User: The target is the Ben and cat operon transcriptional regulator from Blautia: MDLKQLQYFVACAQTGSFSDATKVLYSTQPSVSKVIKSLEDTLGMQLFERLPRGIRLTVQGQKVYHYACRITNEIDVLENMASRRLLTVKYKL

The starting antibody Fv, numbered sequentially along each chain, is: VH: EVQLLESGGGLVQPGGSLRLSCAASGFTFSSYSMAWVRQAPGKGLEWVSRIITNYDVTHYADSVKGRFTISRDNSKNTLYLQMNSLRAEDTAVYYCAGQRASRFGFVYLNLHYGFEHWGQGTLVTVSS VL: DIQMTQSPSSLSASVGDRVTITCRASQSIIYFLAWYQQKPGKAPKLLIYKASTLHTGVPSRFSGSGSGTEFSLTISGLQPDDFATYYCQQFLGPPYTFGQGTKVEIK

Advisor: All structures and changes in binding here are computed, not measured.

User: What comes of heavy-chain Y108->H with light-chain L92->F in the first trial?

Advisor: Y108 grazes target Q14, and L92 rests against target Y65. Predicted binding is about the same, so the starting design remains the parent sequence. H108 only brushes target V24, while F92 keeps the Y65 contact, apparently gaining little from its ring.

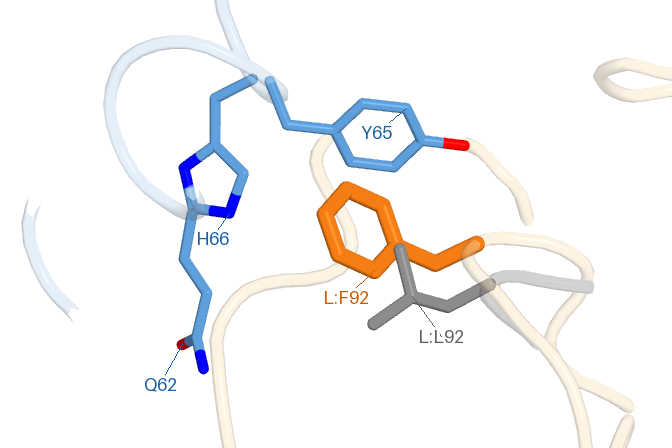
Light-chain L92->F beside target Q62, Y65 and H66, with the old side chain gray, the new one orange and target residues blue. The close-ups each come from a single predicted structure, whose polar contacts are dashed; the text goes by what most predictions agree on, which may be fewer bonds.

User: And heavy-chain V57->G/Y108->F with light-chain L92->R?

Advisor: V57, in CDR-H2, lies against target T15 and D20; the other two touch as before. Predicted binding is much weaker, and the variant is dropped. No reliable pose emerges, so lost valine packing and the new charge are only possible causes.

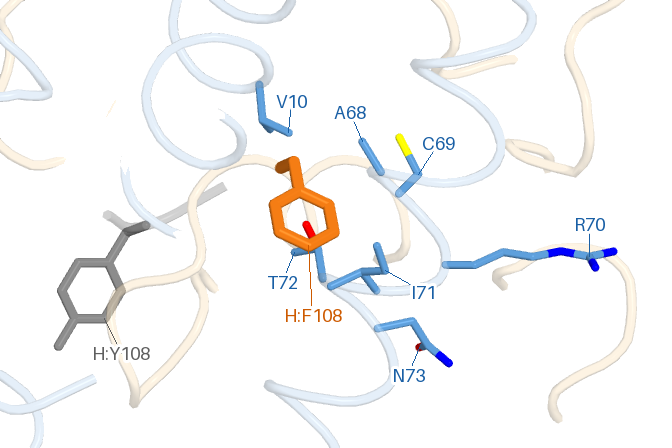
Heavy-chain Y108->F, overlaid on the parent's pose, with target V10, C69 and T72.

User: What about heavy-chain F106->N with light-chain I30->V/Y31->D?

Advisor: F106 skims target L25. In CDR-L1, I30 meets target H66, while Y31 covers target C69 and R70 and hydrogen-bonds to their backbone. There is little change in predicted binding, and the parent stays. N106 and D31 hardly reach the target, but V30 touches H66 and R70, and heavy-chain H112 gains a hydrogen bond to target N73, perhaps offsetting the lost tyrosine.

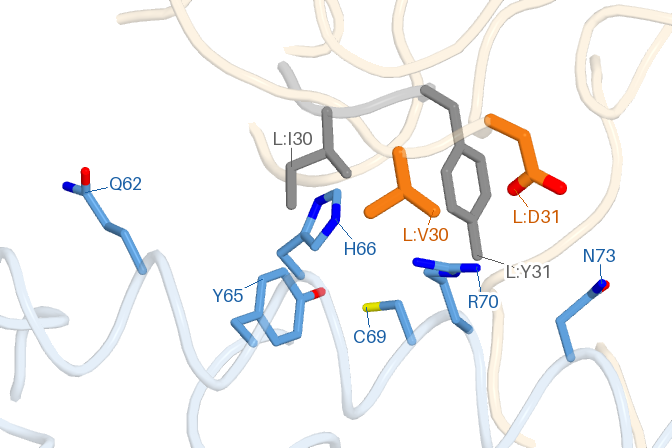
Light-chain I30->V/Y31->D near target H66, C69, R70 and N73.

User: Suppose light-chain Y31->D comes with heavy-chain S102->V instead?

Advisor: S102, in CDR-H3, sits against target D76, and Y31 against target C69 and R70. Predicted binding is stronger, making this the parent sequence. V102 still meets D76, D31 hydrogen-bonds to target H66, and light-chain F32 gains contact with H66 too. Valine may pack more snugly than serine, though neither substitution is tested alone.

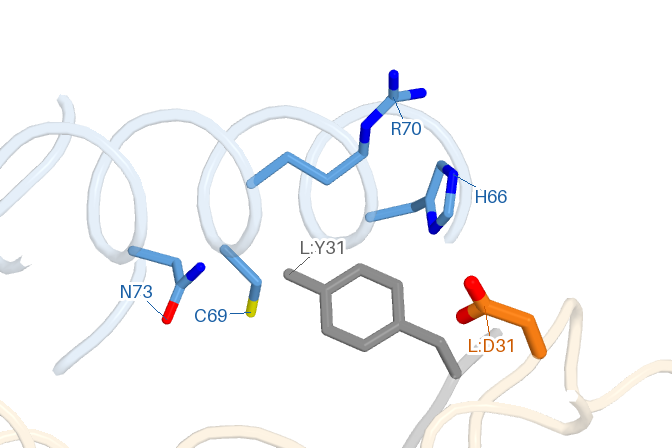
Light-chain Y31->D with target H66, C69, R70 and N73.

User: How does heavy-chain I52->M/G105->L/F106->G fare?

Advisor: I52 contacts target Q14 and T15, G105 has no lasting contact, and F106 just reaches target Y26. The trio gives stronger predicted binding and is carried forward. M52 keeps the same partners, and G106 makes no stable contact. L105 settles against target L3 and Q7, with a backbone hydrogen bond to Q7. That added nonpolar packing is the likeliest reason.

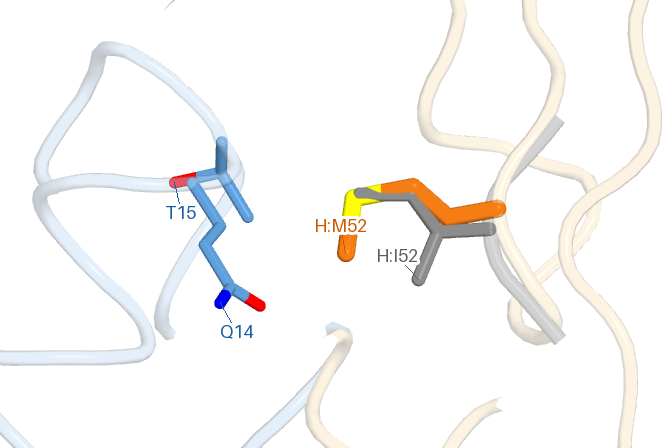
Heavy-chain I52->M next to target Q14 and T15.

User: What follows from heavy-chain L109->F/N110->P with light-chain I30->V?

Advisor: L109 lies on target V10 and A11, N110 makes a backbone hydrogen bond with target Q14, and I30 touches target Q62 and H66. Predicted binding holds level, so the parent is unchanged. F109 extends to Q7 and Q14, but P110 loses the hydrogen bond, V30 loses Q62, and heavy-chain M52 leaves the target. Gains and losses may cancel.

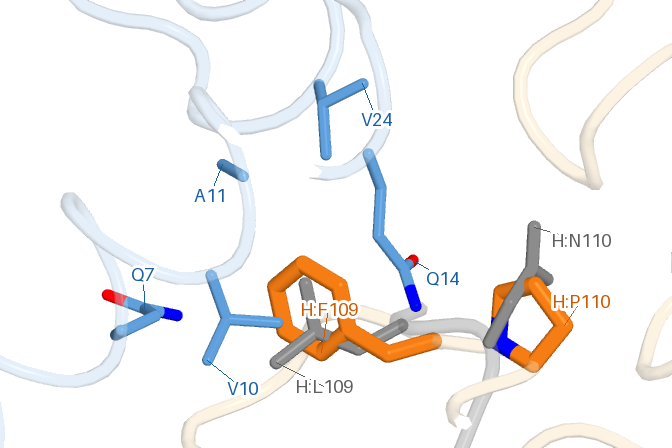
Heavy-chain L109->F/N110->P with target Q7, V10, A11 and Q14.

User: What does heavy-chain R103->Y/F104->E do?

Advisor: R103 grazes target D76. F104 nestles among target L3, Q7, T72 and I75, with a backbone hydrogen bond to Q7. Predicted binding becomes far weaker, and the pair is discarded. Y103 finds no steady partner. E104 keeps that bond but loses L3 and approaches target D76 and E79. Replacing a nonpolar ring with an acid beside other acids probably costs packing and adds repulsion.

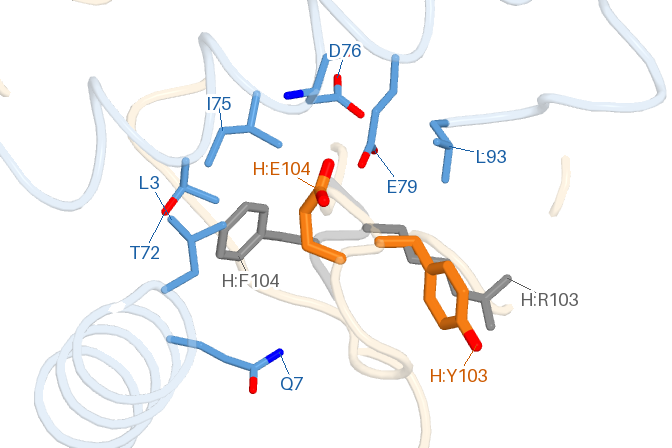
Heavy-chain R103->Y/F104->E with target L3, Q7, I75, D76 and E79.

User: And heavy-chain L111->T with light-chain I30->V?

Advisor: L111 now rests on target C69, T72 and N73, and I30 on target Q62 and H66. The parent stays, as predicted binding is essentially unchanged. Both new residues keep those partners, and T111 adds a hydrogen bond to N73, while CDR-H2 loses packing against target K23. Position 111 seems not to need leucine's bulk.

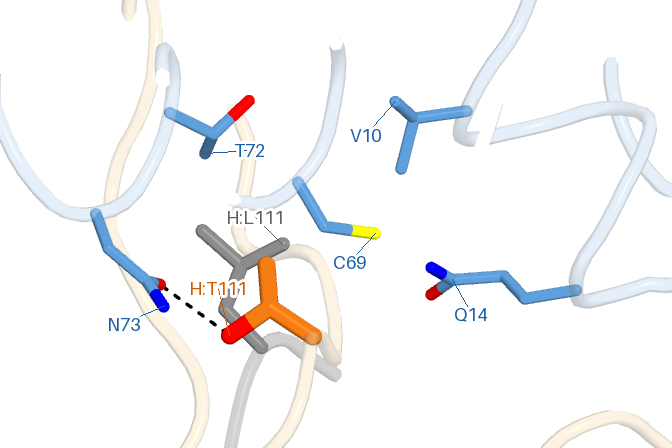
Heavy-chain L111->T near target C69, T72 and N73.

User: How about heavy-chain L111->S/H112->P?

Advisor: L111 has those same partners, and H112 has no persistent contact in this parent. This trial yields stronger predicted binding and supplies the new parent sequence. S111 only brushes target N73, but P112 packs against target C69, and light-chain D31 forms a salt bridge with target R70. Proline may also steady the loop, though the credit cannot be divided.

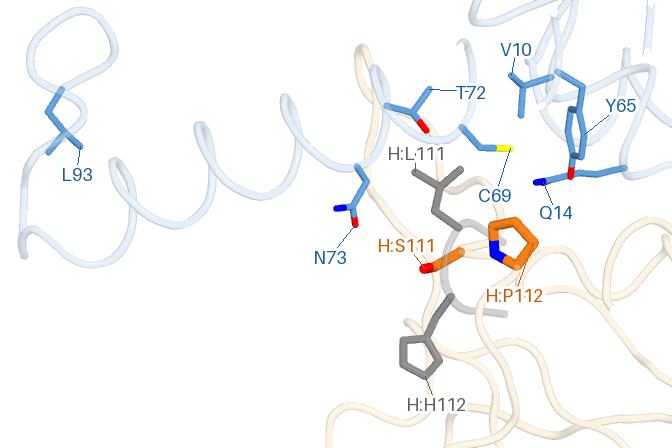
Heavy-chain L111->S/H112->P with target Y65, C69, T72 and N73.

User: What happens with heavy-chain M52->E/L105->F?

Advisor: M52 touches target Q14, and L105 holds target L3 and Q7. Predicted binding is much weaker, so neither is kept. E52 loses contact, and nearby heavy-chain R50 and H59 lose hydrogen bonds to the backbone of target Q14 and T15. F105 shifts from Q7 toward target I75 and E79. The acid may disturb CDR-H2, the ring may fit poorly, or both.

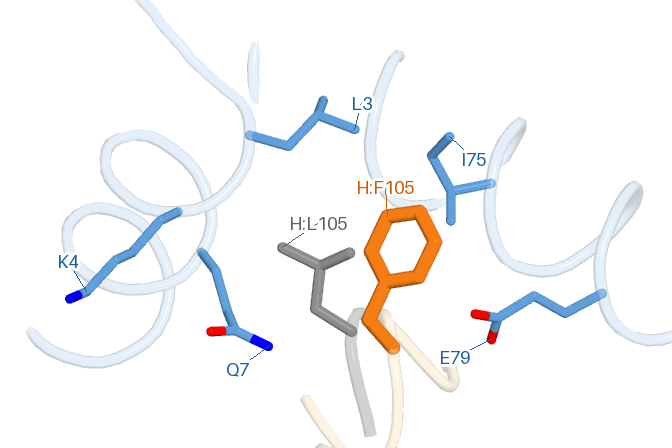
Heavy-chain L105->F with target L3, Q7, I75 and E79.

User: What of heavy-chain V107->L/Y113->V with light-chain L92->H?

Advisor: V107 fits against target Q7, L25 and Y26, Y113 against target N73, and L92 against target Q62 and Y65. The result is far weaker predicted binding, and the parent stands. L107 loses Q7, V113 loses contact, H92 keeps only Q62, and the salt bridge from light-chain D31 disappears. These scattered losses plausibly add up.

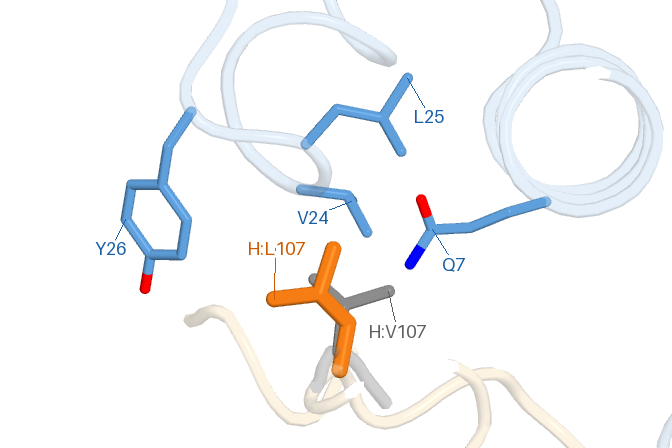
Heavy-chain V107->L among target Q7, V24, L25 and Y26.

User: And heavy-chain R103->K/N110->D with light-chain L92->S?

Advisor: R103 skims target D76 and E79. N110 packs against target Q14 and makes a backbone hydrogen bond with it, while L92 meets target Q62 and Y65. Predicted binding is stronger, and all three join the parent sequence. K103 and D110 preserve the earlier contacts. S92 hydrogen-bonds to Q62, as does light-chain S28 through a backbone contact, suggesting that a small polar residue suits this spot.

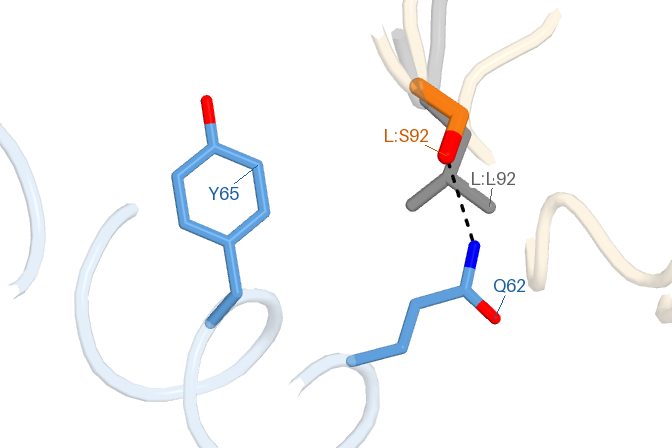
Light-chain L92->S beside target Q62 and Y65.

User: Where does heavy-chain S111->A/P112->F lead?

Advisor: In this parent S111 hydrogen-bonds to target N73, and P112 lies on target Y65 and C69. Weaker predicted binding rules the pair out. Alanine lacks the hydroxyl for that bond. F112 keeps proline's partners, but light-chain S92 loses its bond to target Q62, so the larger ring may shift the neighboring chain.

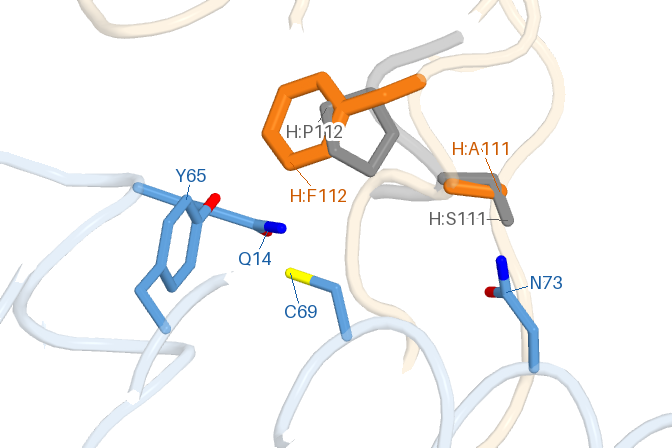
Heavy-chain S111->A/P112->F with target Y65, C69 and N73.

User: What about heavy-chain D110->P/P112->R?

Advisor: D110 has the backbone hydrogen bond with target Q14, and P112 covers target Y65 and C69. Predicted binding turns much weaker, and the parent is retained. P110 loses that bond, while R112 gives up the packing and sits near the like charge of target R70. Proline at 110 was tolerated in another combination, so the arginine is the likelier cause.

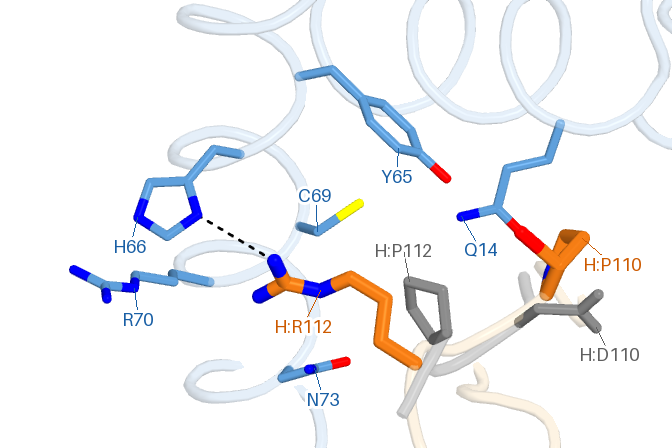
Heavy-chain D110->P/P112->R with target Q14, Y65, C69 and R70.

User: How does heavy-chain V102->S/L105->G/S111->N compare?

Advisor: V102 contacts target T72 and D76, L105 holds target L3 and Q7, and S111 bonds to target N73. Predicted binding is weaker, so these are set aside. S102 keeps its partners, but G105 only grazes Q7 and N111 loses the hydrogen bond. This fits the earlier gains with V102 and L105 without isolating either.

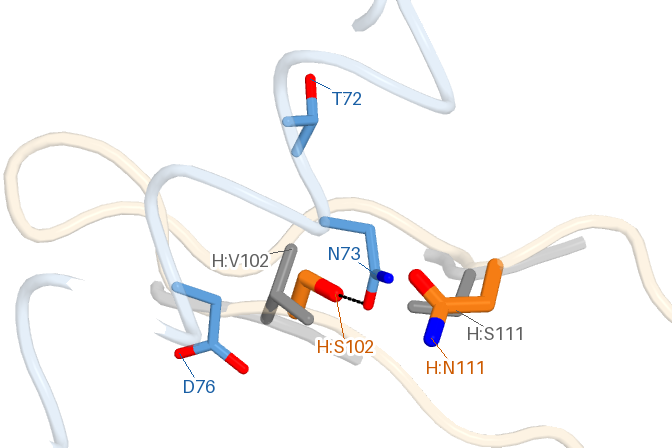
Heavy-chain V102->S/S111->N near target T72, N73 and D76.

User: And heavy-chain L109->D with light-chain F32->R?

Advisor: L109 rests on target Q7, V10 and A11, and F32 on target Y65 and H66. Predicted binding is far weaker, and the parent stays. The complex has no dependable pose, so the contacts offer no explanation, but both substitutions put charges where nonpolar side chains packed, which is probably costly.

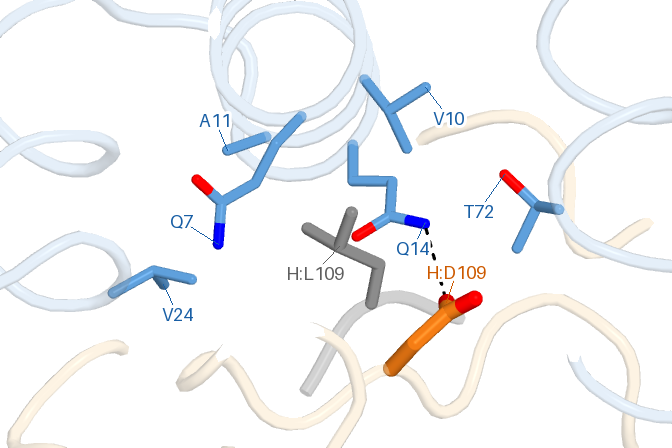
Heavy-chain L109->D with target Q7, V10, A11 and Q14.

User: Which design is best overall, and what does this target want?

Advisor: The best carries heavy-chain I52->M/S102->V/R103->K/G105->L/F106->G/N110->D/L111->S/H112->P and light-chain Y31->D/L92->S. Its predicted binding is much stronger than the starting design's, and its interface is modelled with confidence. Its sequence is: VH: EVQLLESGGGLVQPGGSLRLSCAASGFTFSSYSMAWVRQAPGKGLEWVSRIMTNYDVTHYADSVKGRFTISRDNSKNTLYLQMNSLRAEDTAVYYCAGQRAVKFLGVYLDSPYGFEHWGQGTLVTVSS VL: DIQMTQSPSSLSASVGDRVTITCRASQSIIDFLAWYQQKPGKAPKLLIYKASTLHTGVPSRFSGSGSGTEFSLTISGLQPDDFATYYCQQFSGPPYTFGQGTKVEIK

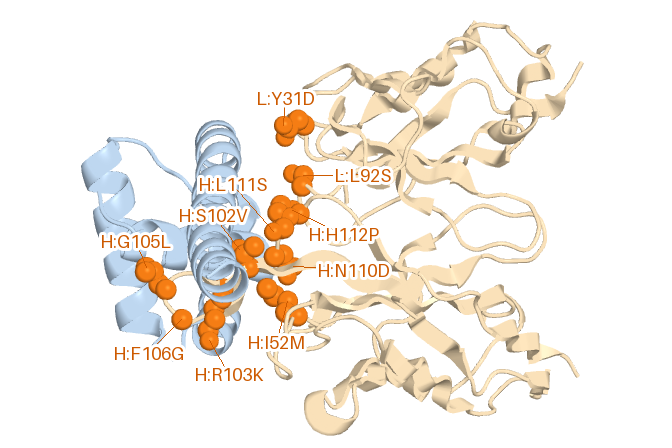
The final complex, with the target pale blue, the binder pale orange and side chains that differ from the start as orange spheres.

The predictions favor a largely nonpolar CDR-H3 laid across the target's helices. In the heavy chain, that means an aromatic F104 and aliphatic L105 around target L3 and Q7, valines at 102 and 107, a hydrophobic residue at 109 over target V10 and A11, and a compact proline at 112 against target Y65 and C69. Heavy-chain V57 and light-chain F32 add packing on either side.

Around these, the predictions favor small polar side chains: heavy-chain S111 for target N73, light-chain D31 for target H66, and light-chain S92 for target Q62. They argue against acids at heavy-chain 52, 104 and 109, arginine near target R70, and stripping away packing side chains. Because the substitutions come in groups, each preference remains an inference.